# Design review: a minibinder against an ASCH domain-containing protein

The target was an ASCH domain-containing protein: MLTLPIKRKWFDMICKGQKREEYREPSEYWRVRFNKAMNEYHGCRGQVFKVFPIQIRAGYRADCPTAKLWVHCIYGKGGAREWGANPEKNYFVLQILHVEKIENWEWRD

Starting binder: MAKYKFVVVQVIIDKKGNQTSPIYPKYVKTEKEAKKQAKKFIKEMDKLAKNSKGYTVAAFKLENSDPPVIAYEFVKENN

Backbone model:
């Protein structure tokens, strides 16, 4: 399962349901990693929607906050400025469908 | 955290084959609400995706510790 480090600010917003998209540069590096993560998962397949799990983490320590996301990856122009993206730029966009297994998240109180 | 059992989403496929989602996912509590929301998205996509290759609208059932299950998917291809 693919693991993505996320700045704590964005991690918190994702876990609160305030941030519904995550962005990556549309590079060969990310294309390979997202395709691998998508192809490793064999459930939840529609004709178009290919939903797969990822882990996000707010740091690298063993006790850092983590969460499991169910996502669908699309490619297109535009992202939300309030979520750290440039509306004029193309991205791989992870649409966040579901957040679960939030661990070590002290903020949620 | 999430009390909603369903999420409804849409994707437009442009003429270059790129996918975009012009409307954020909508979370609802019941399958009936999910189907109603999907029909609303279809009406919106008929307008927004007019000059595209087509669009897809889907609803997923969400459960803890389980992968989302596709409850509804509508695929439209434009000529």
């Amino acid at each position: 399962m693919l693991t993505l480090p996320i700045k704590r600010k964005w991690f918190d917003m994702i876990c609160k349901g305030q941030k519904r998209e995550e962005y990556r540069e549309p590079s060969e590096y990310w294309r390979v990693r997202f395709n691998k993560a998508m192809n490793e998962y064999h459930g939840c397949r529609g004709q178009v929607f290919k939903v797969f799990p990822i882990q996000i983490r707010a740091g690298y320590r063993a006790d850092c906050p983590t969460a499991k996301l169910w996502v669908h990856c699309i490619y297109g122009k535009g992202g939300a400025r309030e979520w750290g993206a440039n509306p004029e730029k193309n991205y791989f966009v992870l649409q966040i469908l579901h957040v679960e297994k939030i661990e070590n998240w002290e903020w949620r109180d | 955290m999430a009390k909603y059992k369903f999420v409804v989403v849409q994707v437009i496929i442009d003429k270059k084959g790129n996918q975009t989602s012009p409307i954020y996912p909508k979370y609802v509590k019941t399958e009936k609400e999910a189907k109603k929301q999907a029909k609303k998205f279809i009406k919106e996509m008929d307008k927004l995706a007019k000059n595209s290759k087509g669009y897809t609208v889907a609803a997923f059932k969400l459960e803890n510790s389980d992968p989302p299950v596709i409850a509804y998917e509508f695929v439209k291809e434009n000529n």

All structures and effects on binding were computed predictions, and none was measured.

Design 1. The Q19->P variant was dropped, with far worse predicted binding than the start. In the binder's second strand, Q19 had hydrogen-bonded to target H72, rested against I74 and paired its backbone with that of Y75. The variant could not be placed reliably on the target. Proline lacks a backbone NH and fits strands poorly, so it probably disrupted that pairing.

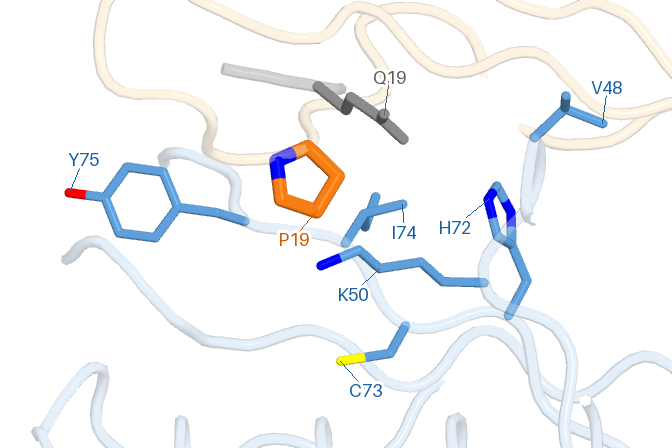
Q19->P near target H72, I74 and Y75, with the old side chain gray, the new one orange and target residues blue. In every panel, a dashed line is a polar contact in that particular model; the text counts only contacts that most of the models share.

Design 2. According to the structural model, S65->V greatly decreased binding, so the start remained the running best. The backbone of binder loop residue S65 had hydrogen-bonded to target E100, while the variant had no dependable bound position. A hydrophobic, beta-branched side chain may have suited neither the loop's shape nor its charged surroundings.

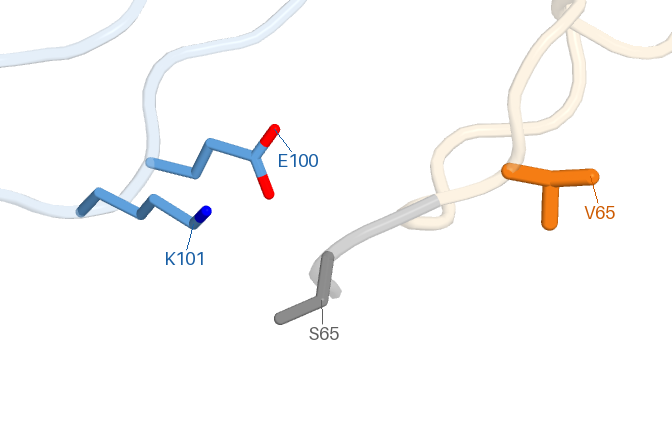
S65->V, laid onto the earlier design's pose, beside target E100 and K101.

Design 3. With T56->A, the binder was predicted to bind far more strongly and became the running best. Alanine, in the fourth strand, kept threonine's contacts with target V48 and F49. Binder I13 now reached target V48, binder I70 met target R45, and binder E73 hydrogen-bonded to the backbone of target F49. The smaller, nonpolar side chain probably let the sheet settle closer to this hydrophobic patch.

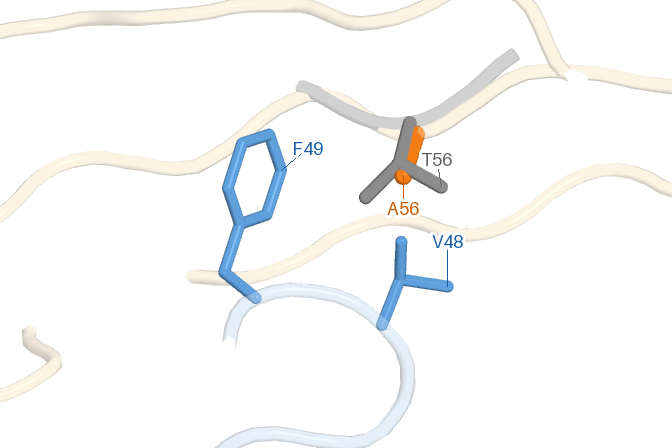
T56->A with target V48 and F49.

Design 4. After V75->L, the binder was expected to hold the target more loosely than the running best did. Valine in the fifth strand had touched target Q47 and V48, whereas leucine kept only V48. Although binder P68 gained contact with target C44, the longer side chain seemed a poorer fit against this target loop, and valine stayed.

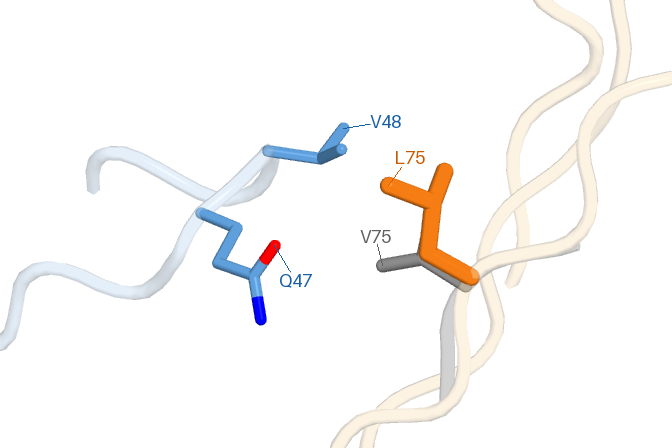
V75->L with target Q47 and V48.

Design 5. The D66->G variant's computed binding was stronger than that of the running best, and the swap was carried forward. Aspartate had only grazed target W70 and E100, while glycine hydrogen-bonded to both through its backbone. Glycine's flexibility may have let the loop adjust, and removing a negative charge near E100 may also have helped. Among other shifts, binder S65 lost its backbone bond to target E100, and binder P25 gained one to target R20.

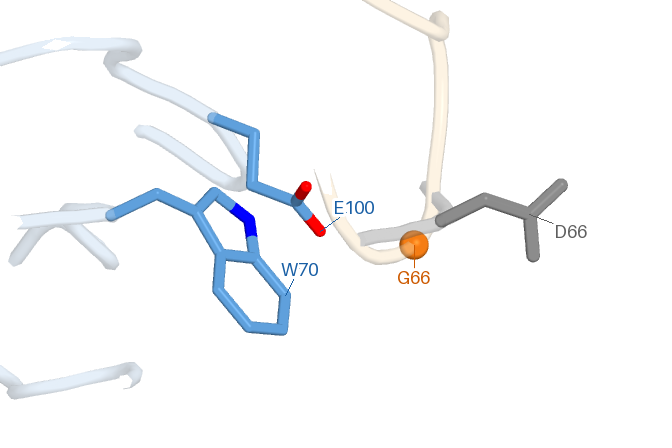
D66->G with target W70 and E100.

Design 6. The F60->I variant brought no clear predicted gain or loss and was not kept. From the fourth strand, F60 had nestled against target C44, F49, V51 and L97, but isoleucine only brushed the last two. New contacts from binder I70 to target C44 and R45 may have compensated while position 60 remained hydrophobic.

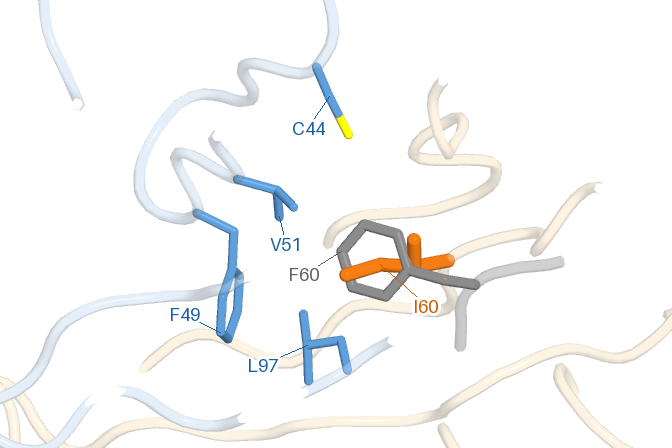
F60->I with target C44, F49, V51 and L97.

Design 7. In the model, V75->W sharply decreased binding, and it was set aside. Tryptophan kept valine's contact with target Q47 but lost V48. Farther away, binder V9 came off target L97 and binder Y27 off target R20, suggesting that the bulky ring shifted how the binder sat.

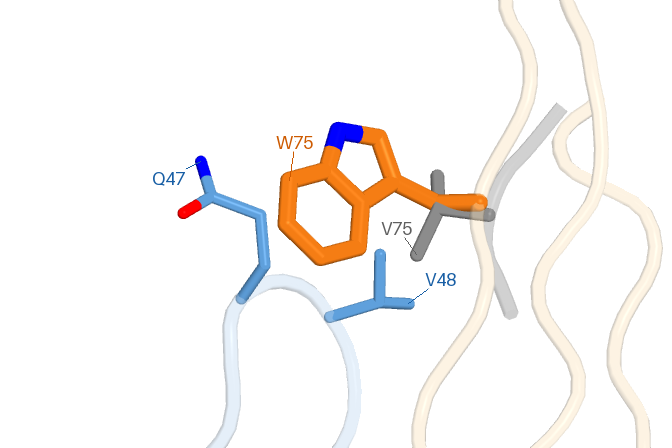
V75->W with target Q47 and V48.

Design 8. With L62->D, the binder was predicted to bind more weakly than the running best, so leucine stayed. Both loop residues lay against target H98, and aspartate added a hydrogen bond to it. However, neighbouring binder E63 lost its backbone bond to the same histidine. The new bond may not have repaid that loss and the cost of partly burying a charge.

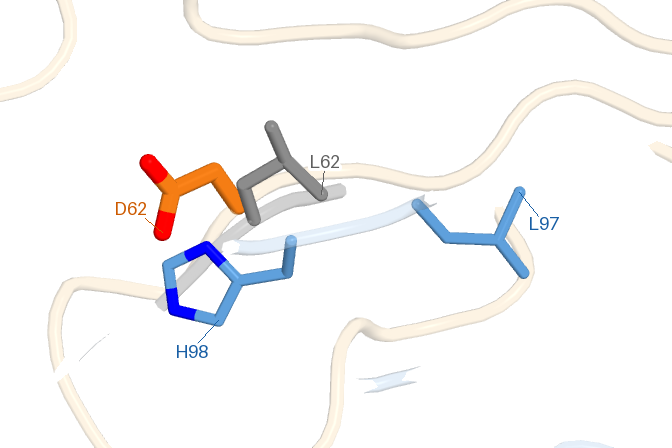
L62->D with target L97 and H98.

Design 9. After Y27->I, the binder's modelled hold was looser than that of the running best, and the swap was dropped. Tyrosine in the third strand had leaned on target G17 and R20 and hydrogen-bonded to the backbone of I96. Isoleucine only skimmed R20. Its shorter reach and lack of a hydroxyl likely explained the decline.

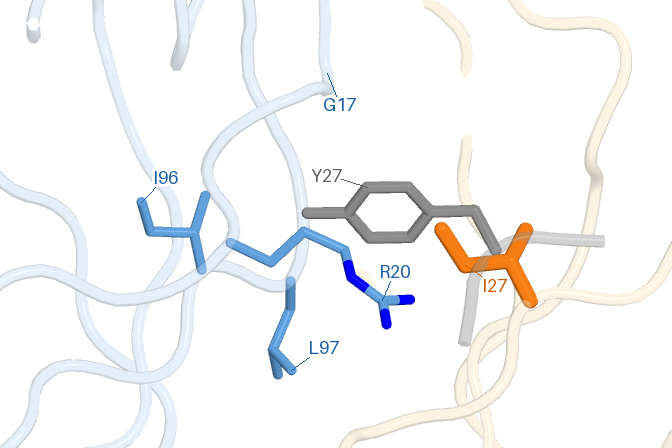
Y27->I with target G17, R20, I96 and L97.

Design 10. For the F60->T variant, predicted binding was far weaker than that of the running best, and phenylalanine stayed. Threonine made no lasting contact with the patch formed by target C44, F49, V51 and L97. Binder I70 again picked up contacts nearby, without rescuing the design. Since isoleucine had been tolerated, the position appeared to need hydrophobic bulk more than an aromatic ring.

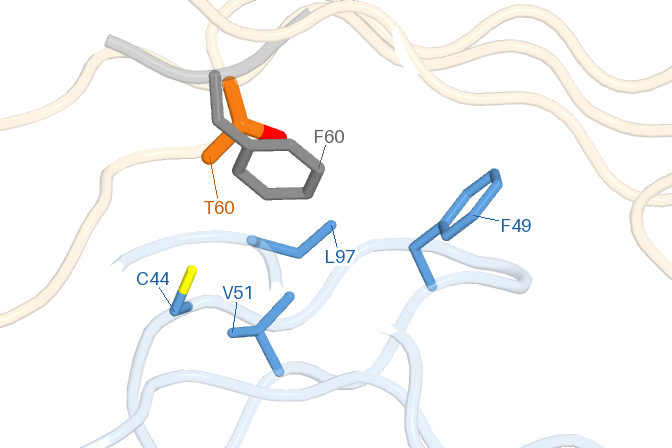
F60->T with target C44, F49, V51 and L97.

Design 11. The I23->E variant was a keeper, with better predicted binding, and became the running best. Isoleucine in this binder loop had made no consistent target contact, and glutamate only just reached target Q95. The contacts did not explain the gain.

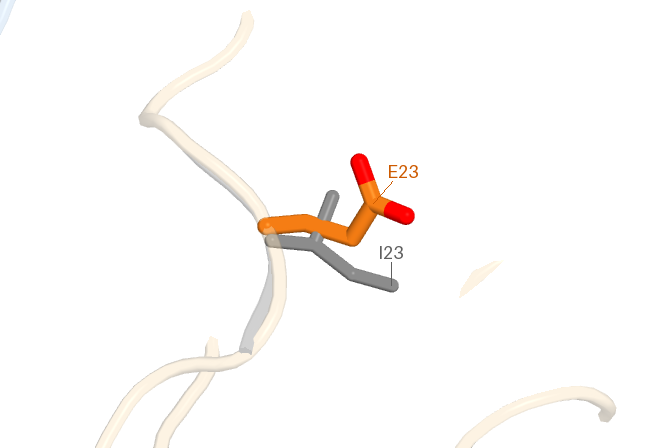
I23->E, with no target residue close enough to be drawn.

Design 12. According to the structural model, P67->S decreased binding, and it was not kept. Proline had sat against the rings of target Y41 and W70. Serine still touched W70 and hydrogen-bonded to target Y41 and R45, but bonds from binder Q10 to target Q95 and from binder Q19 to target H72 disappeared. Proline's rigidity may have held the loop in a shape that suited the wider interface.

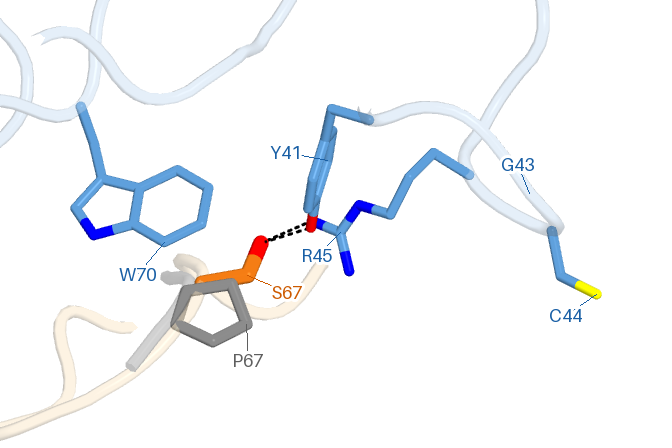
P67->S with target Y41, R45 and W70.

Design 13. With S65->N, the binder was expected to bind about as strongly as the running best, which stayed unchanged. Serine had lightly touched target E100 and K101, and asparagine formed a hydrogen bond to K101. Such a bond may add little when it competes with water.

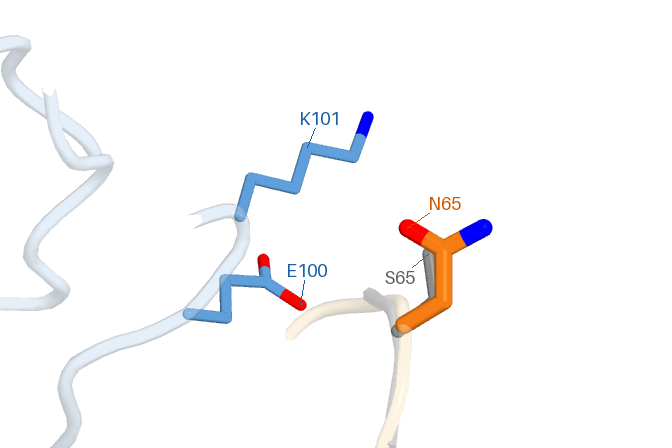
S65->N with target E100 and K101.

Design 14. After A58->F, the binder was predicted to grip the target less tightly than the running best, so alanine stayed. Either residue contacted target F49 from the fourth strand, but with phenylalanine, binder A56 lost both target V48 and F49. The large ring probably propped that part of the sheet away from the target.

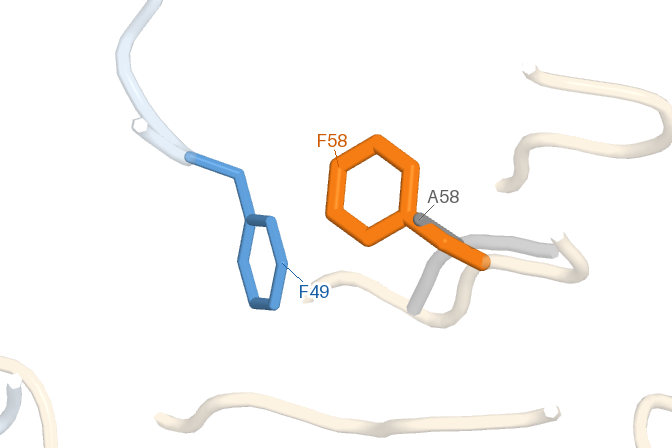
A58->F with target F49.

Design 15. The P67->D variant's computed binding was weaker than that of the running best, and it was dropped. Aspartate kept contact with target Y41 and W70 and added a hydrogen bond to Y41. As with serine, binder Q10 and Q19 lost their respective bonds to target Q95 and H72, again suggesting that loop shape mattered more than an extra polar contact.

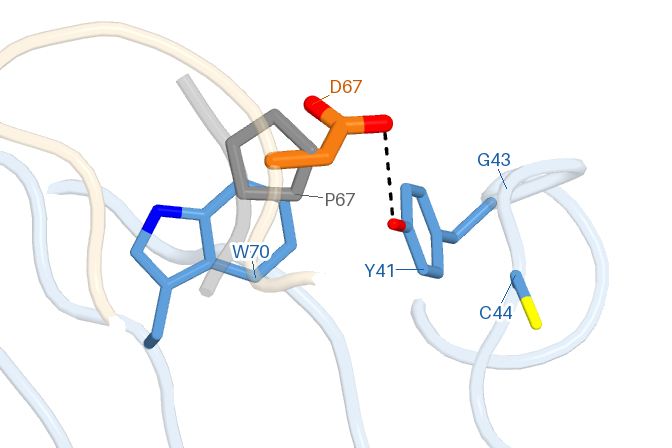
P67->D with target Y41 and W70.

Design 16. The Q19->G variant was dropped, with worse predicted binding than the running best. Glycine preserved the backbone pairing with target Y75 but gave up the hydrogen bond to H72 and the contact with I74. The glutamine side chain thus appeared to contribute, although glycine may also have loosened the strand.

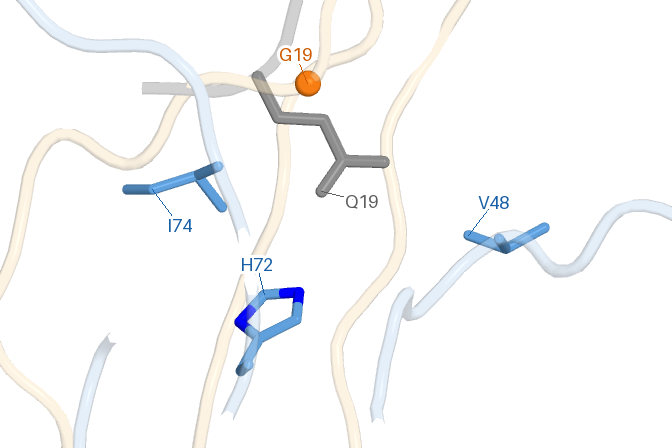
Q19->G with target V48, H72 and I74.

The overall best was design 11, carrying I23->E/T56->A/D66->G. It was predicted to bind far better than the start, and its interface was modelled with confidence.

Final binder: MAKYKFVVVQVIIDKKGNQTSPEYPKYVKTEKEAKKQAKKFIKEMDKLAKNSKGYAVAAFKLENSGPPVIAYEFVKENN

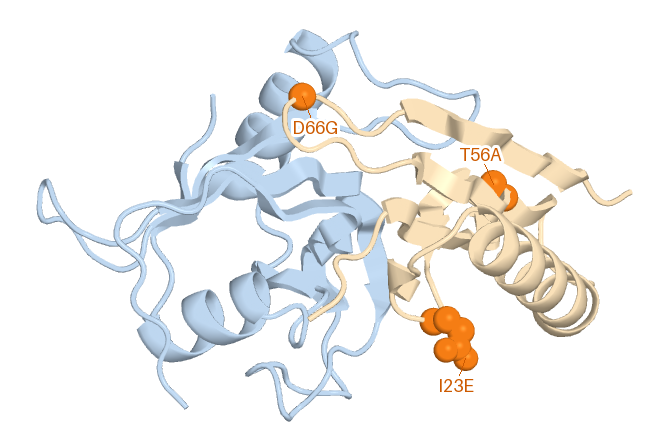
The whole final complex, with the target pale blue, the binder pale orange and side chains that differ from the start as orange spheres.

The predictions favored a binder sheet lying close against target V48, F49, V51 and L97. That meant small alanines at binder positions 56 and 58, a substantial hydrophobic side chain such as phenylalanine or isoleucine at 60, and compact valine at 75. Threonine at 56 or 60, phenylalanine at 58 and larger residues at 75 all fared worse. Binder V7, V9 and V11 also covered this surface, and binder E73 hydrogen-bonded to the target backbone from Q47 to F49, though these positions were never varied.

Around that core, the predictions favored binder Q19 for its side-chain contacts and strand pairing with target Y75, binder Y27 for reaching the backbone of target I96, and binder L62 over aspartate against target H98. In the binder loop facing target Y41, W70 and E100, they preferred a small polar residue at 65, glycine at 66 and proline at 67. Glutamate was preferred at binder position 23 for unclear reasons. They argued against proline in the pairing strand, valine at 65, and trading the nonpolar side chains at 62 or 67 for extra hydrogen bonds.